# Mutating a minibinder against a Flammeovirgaceae heme biosynthesis enzyme

The target is a protein from a Flammeovirgaceae bacterium, annotated as an enzyme of heme biosynthesis, and the sequence used may be just one domain. The site is mostly helical, with a hydrophobic patch bordered by basic and acidic side chains.

Target sequence: MNIKRVKKLQKLLEKNPLDPFLIYAMTLEFLGKNNEFCLASFRKLLNEFPDYLPTYYQAAKLFADCGYVKEARATYELGIKKTELSKEIKALEEIKNAFKNFELEHEN

Starting binder, 66 residues: SNMTLKELYERALREVDKIPRMSEGSKELAKKNIAKVFQKGITEDEEEAKEELLDYIDIAMALQGR

The binder's third helix lay across the target's L12, F21 and L28, next to R5, K8 and K15. Its second helix and the preceding loop reached the target's P20, Y52, P54 and E88.

All structures and binding effects were computed, with a model scoring each interface, and nothing was measured. Each variant was built on the current lead and compared with it. Mutated positions always refer to the binder.

## Variant 1

S to T at position 23 with E to T at position 52 was computed to be favorable. T23 kept serine's contact with the target's E88 and added L53, plausibly through its extra methyl group. T52 gave up a salt bridge to the target's K15, and binder S26 lost a hydrogen bond to the target's L53 backbone. Neither mutation was tested alone, but both were carried forward as the current lead.

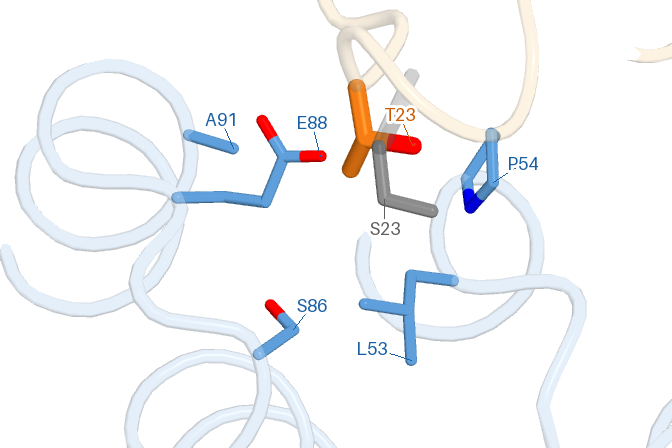
S to T at position 23 near the target's L53 and E88, with the old side chain gray, the new one orange and target residues blue. The close-ups each come from a single predicted structure, whose polar contacts are dashed; the text goes by what most predictions agree on, which may be fewer bonds.

## Variant 2

T to R at position 23 with D to Q at position 58 was predicted to be very damaging. R23 still met the target's L53 and E88, and added S86. Neutral Q58 lost aspartate's salt bridges to the target's R5 and K8, a likely cost even though binder D55 now paired with K8.

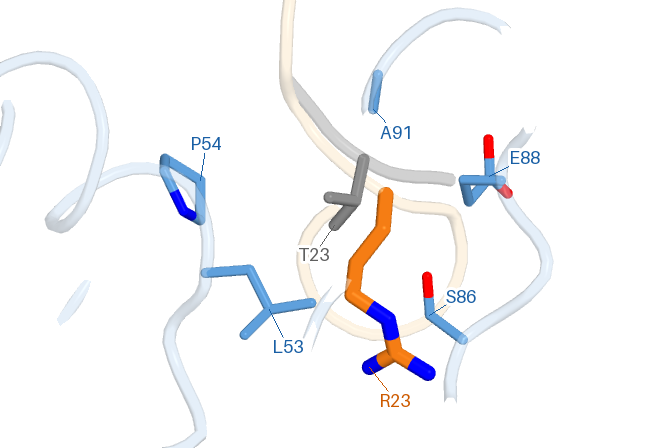
T to R at position 23, with the target's L53, S86 and E88.

## Variant 3

G to S at position 25 with L to E at position 63 was inferior by the score. S25 lost glycine's backbone hydrogen bond to the target's E88. E63 stayed against the target's F21 and A25 but let go of Y24 and L28. A carboxylate is probably a poor fit for that greasy patch, though contacts shifted elsewhere too.

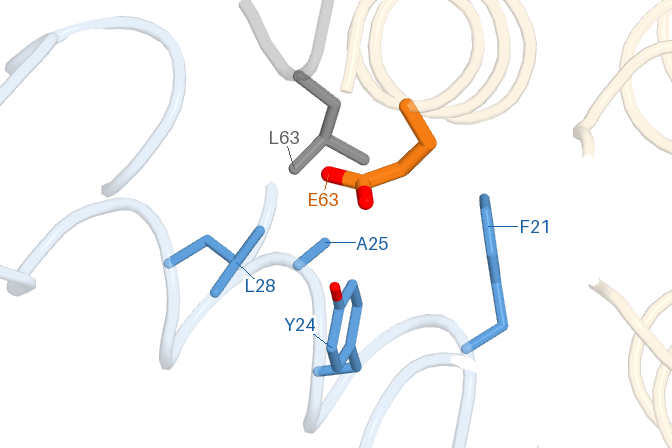
L to E at position 63, with the target's F21, Y24, A25 and L28.

## Variant 4

R to M at position 21 with D to Q at position 58 made binding much less likely, by the model. M21 kept arginine's contacts with the target's Y57 and E94 and added I95, while Q58 again lost both salt bridges. Two large drops sharing Q58 suggested that the negative charge mattered, without isolating it.

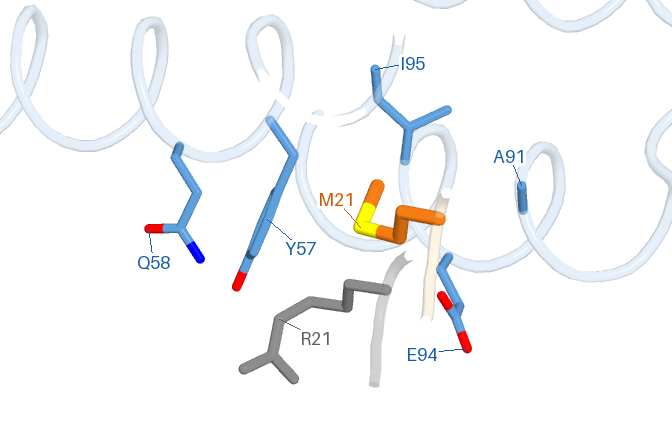
R to M at position 21, with the target's Y57, E94 and I95.

## Variant 5

R to W at position 21 with S to M at position 26 was computed to be strongly unfavorable. W21 added the target's P54 and A91 to its contacts, while M26 traded P54 for P20. Binder R66 also lost its hydrogen bond to the target's L28 backbone. The bulkier side chains may have disturbed the overall fit.

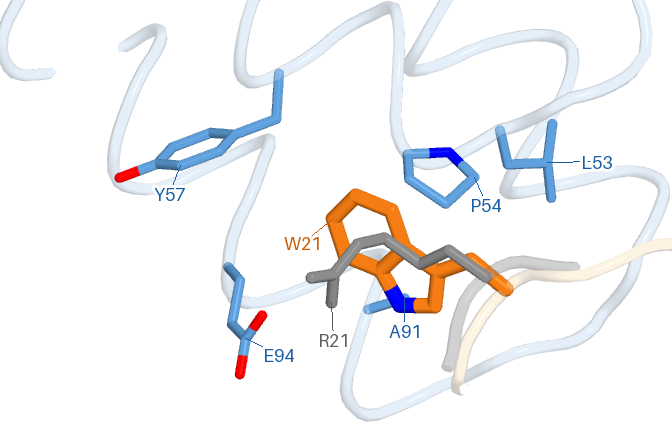
R to W at position 21 near the target's P54, Y57, A91 and E94, with the old binder overlaid on the new pose.

## Variant 6

E to Q at position 24 with A to Q at position 62 was far inferior by the score. Q24 lost the backbone hydrogen bond to the target's E88 and made no lasting contact. Q62 sat against the target's R5, as alanine had. The missing bond or crowding at position 62 could have been responsible.

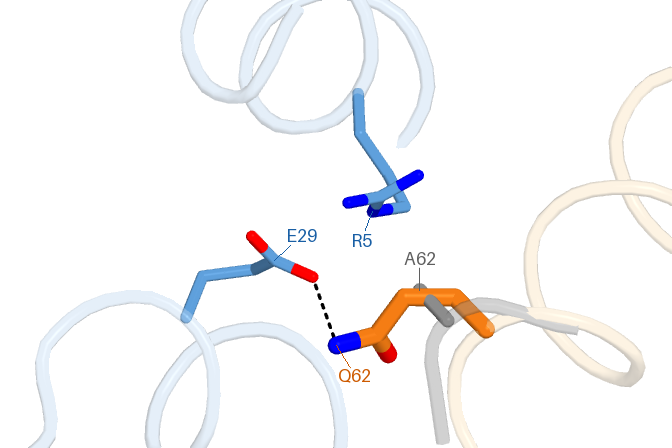
A to Q at position 62, with the target's R5 and E29.

## Variant 7

E to Q at position 48 with Y to F at position 56 was predicted to be highly damaging. Q48 lost the salt bridge to the target's K15. F56, lacking tyrosine's hydroxyl, kept the target's F21 but no longer reached L12. Binder R66 lost its hydrogen bond here too.

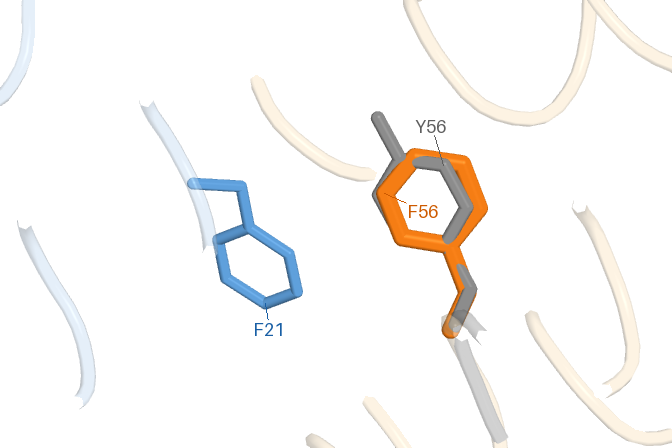
Y to F at position 56 beside the target's F21, with the old binder overlaid on the new pose.

## Variant 8

E to H at position 24 with E to Q at position 48 was predicted to be tolerated, with no real change, and the current lead stayed. H24 preserved the backbone hydrogen bond to the target's E88. Q48 again lost the target's K15, so that salt bridge looked dispensable. This pointed to F56 as the likelier problem in variant 7.

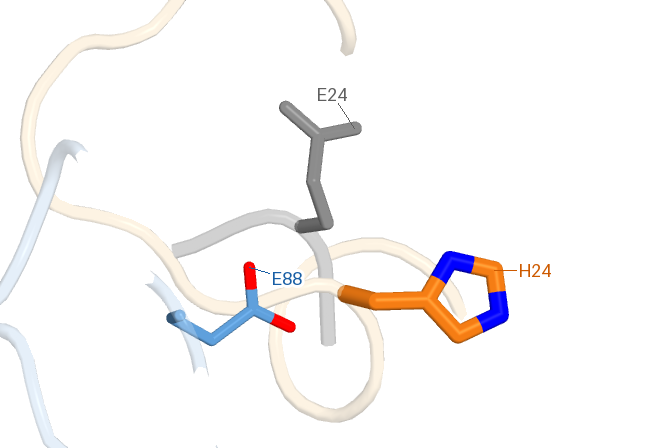
E to H at position 24, with the target's E88.

## Variant 9

With A to E at position 62 and L to F at position 63, the binder was far less likely to bind, by the model. The old residues had rested on the target's R5 and the patch around F21 and L28. The variant could not be placed reliably, so crowding by two larger neighbors remained only a guess.

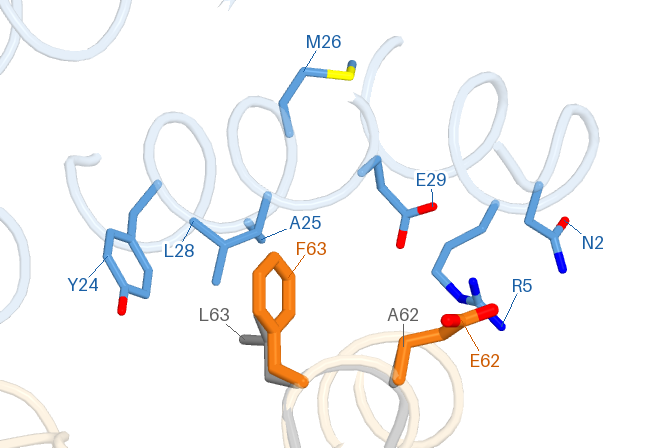
A to E at position 62 and L to F at position 63, overlaid on the earlier pose near the target's R5, Y24, A25 and L28.

## Variant 10

L to R at position 29 with N to F at position 33 was computed to be very unfavorable. R29 still touched the target's P20, but brought charge to a nonpolar contact. F33 could not make asparagine's hydrogen bond to the target's D19 and lay against N16 instead. Either change may have outweighed the new polar contacts with the target's K11 and K15.

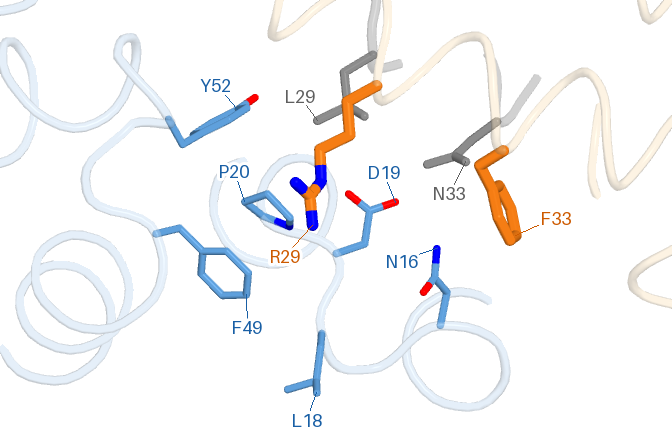
L to R at position 29 and N to F at position 33, with the target's N16, D19 and P20.

## Variant 11

E to R at position 24 with A to H at position 62 came out far inferior by the score. R24 lost the backbone hydrogen bond and only grazed the target's E88, despite their opposite charges. H62 gained a hydrogen bond to the target's E29, but binder I59 lost contact with R5. As in variant 6, a lost bond and a larger residue 62 came together.

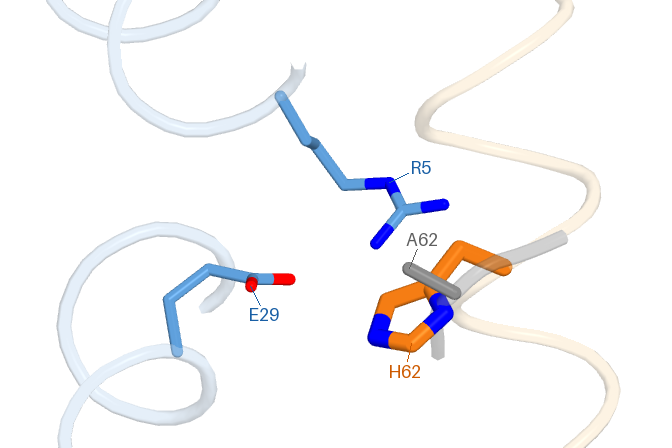
A to H at position 62, with the target's R5 and E29.

## Variant 12

M to L at position 22 with R to F at position 66 was predicted to be advantageous. L22 met the target's F21 and P54, just as methionine had. F66 gave up the hydrogen bond to the target's L28 backbone but lay against both L28 and L31, plausibly extending the hydrophobic interface. The credit could not be divided, and both mutations entered the current lead.

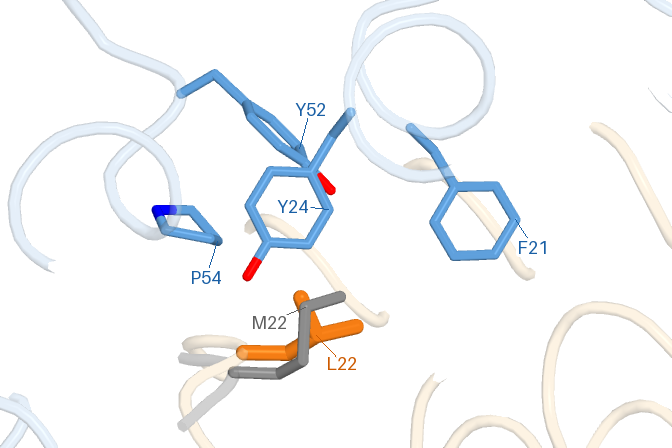
M to L at position 22, with the target's F21, Y24, Y52 and P54.

## Variant 13

E to A at position 47 with G to L at position 65 was about level by the score. Neither position made lasting contact with the target before or after, which probably explained the indifference. The mutations were not kept.

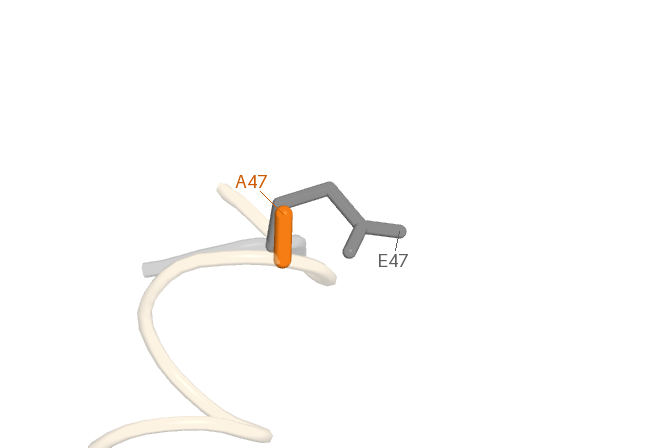
E to A at position 47, with no target residue near enough to show.

## Variant 14

L to P at position 22 with D to E at position 55 was computed to be sharply unfavorable. P22 left the target's F21 and P54 and only brushed E88 and A91, perhaps because proline's ring reshaped the loop. The longer E55 still touched the target's K8 but lost aspartate's salt bridge to K11.

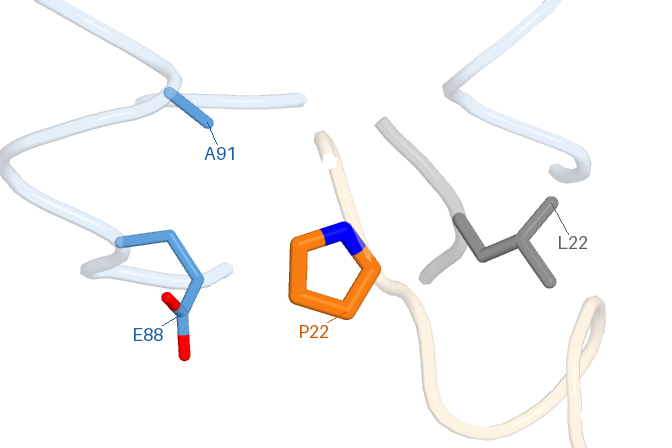
L to P at position 22 near the target's E88 and A91, with the old binder overlaid on the new pose.

## Variant 15

E to D at position 51 with I to T at position 59 was predicted to be tolerated but no better, so the current lead stood. D51 lost only a marginal contact with the target's K11. T59, branched like isoleucine but smaller, kept the target's L9 and F21 while losing R5. New contacts from binder T52, D55 and L63 may have compensated.

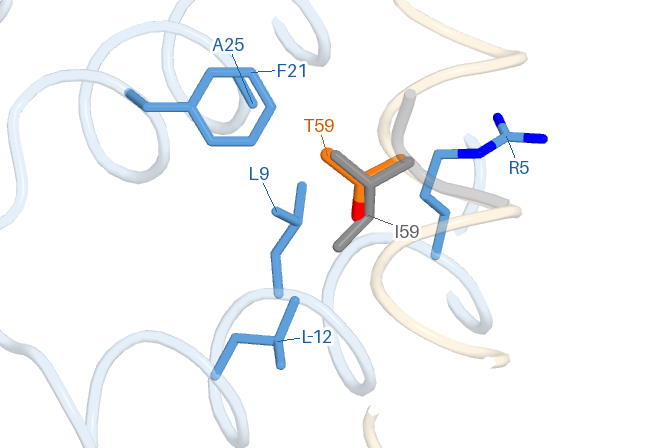
I to T at position 59, with the target's R5, L9, L12 and F21.

## Variant 16

Y to W at position 56 with L to I at position 63 left binding much less likely, by the model. W56 kept the target's L12 and F21 and added L22, while I63 had the same partners as leucine. Binder L29 lost the target's Y52, but the contacts did not really explain so large a drop.

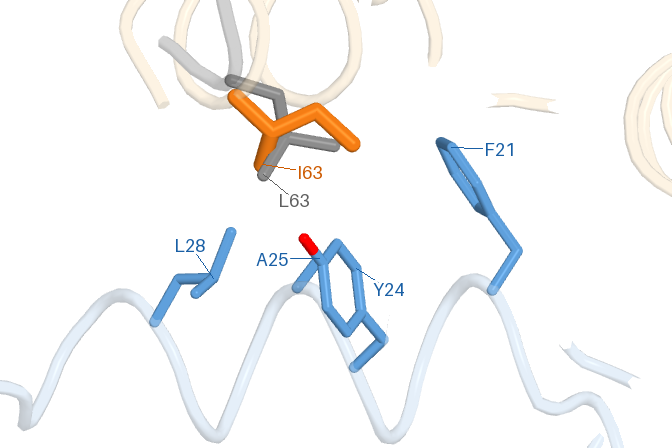
L to I at position 63, with the target's F21, Y24, A25 and L28.

## The final design

Variant 12 was the best overall, far superior to the start by the score and with a confidently predicted interface. It carried T23 and T52 from variant 1, plus L22 and F66.

Final sequence: SNMTLKELYERALREVDKIPRLTEGSKELAKKNIAKVFQKGITEDEEEAKETLLDYIDIAMALQGF

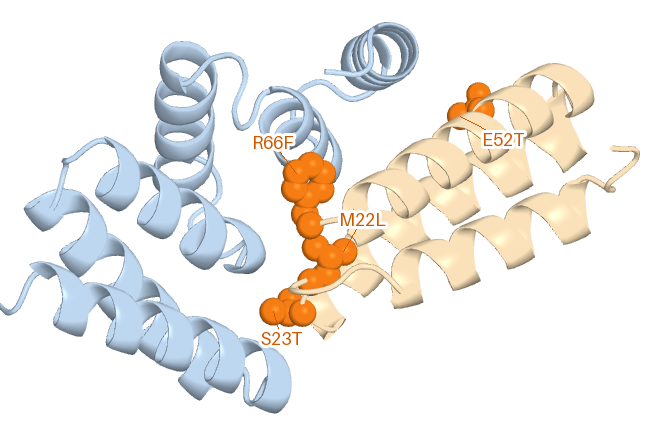
The final complex, with the target pale blue, the binder pale orange and side chains that differ from the start as orange spheres.

## What this target wants

Because mutations came in pairs, preferences at single positions are inferences. The predictions favored a hydrophobic core around the target's F21, formed by binder L22, A30, Y56, I59 and L63, with F66 extending it to the target's L28 and L31. Position 59 appeared to accept threonine, whereas every variant replacing Y56 or L63 scored lower.

Around that core, the predictions favored aspartates at binder positions 55 and 58 facing the target's R5, K8 and K11. Salt bridges to the target's K15 looked optional. On the other side, they favored compact T23 and S26 near the target's L53 and P54, with a backbone hydrogen bond from position 24 to the target's E88. They also favored keeping binder R21, L29 and N33 against the target's Y57, P20 and D19, respectively.

The changes to avoid, going by these predictions, were neutralizing position 58, enlarging A62, putting charge at 29 or 63, and placing proline at 22. Extra bulk often added contacts without improving predicted binding.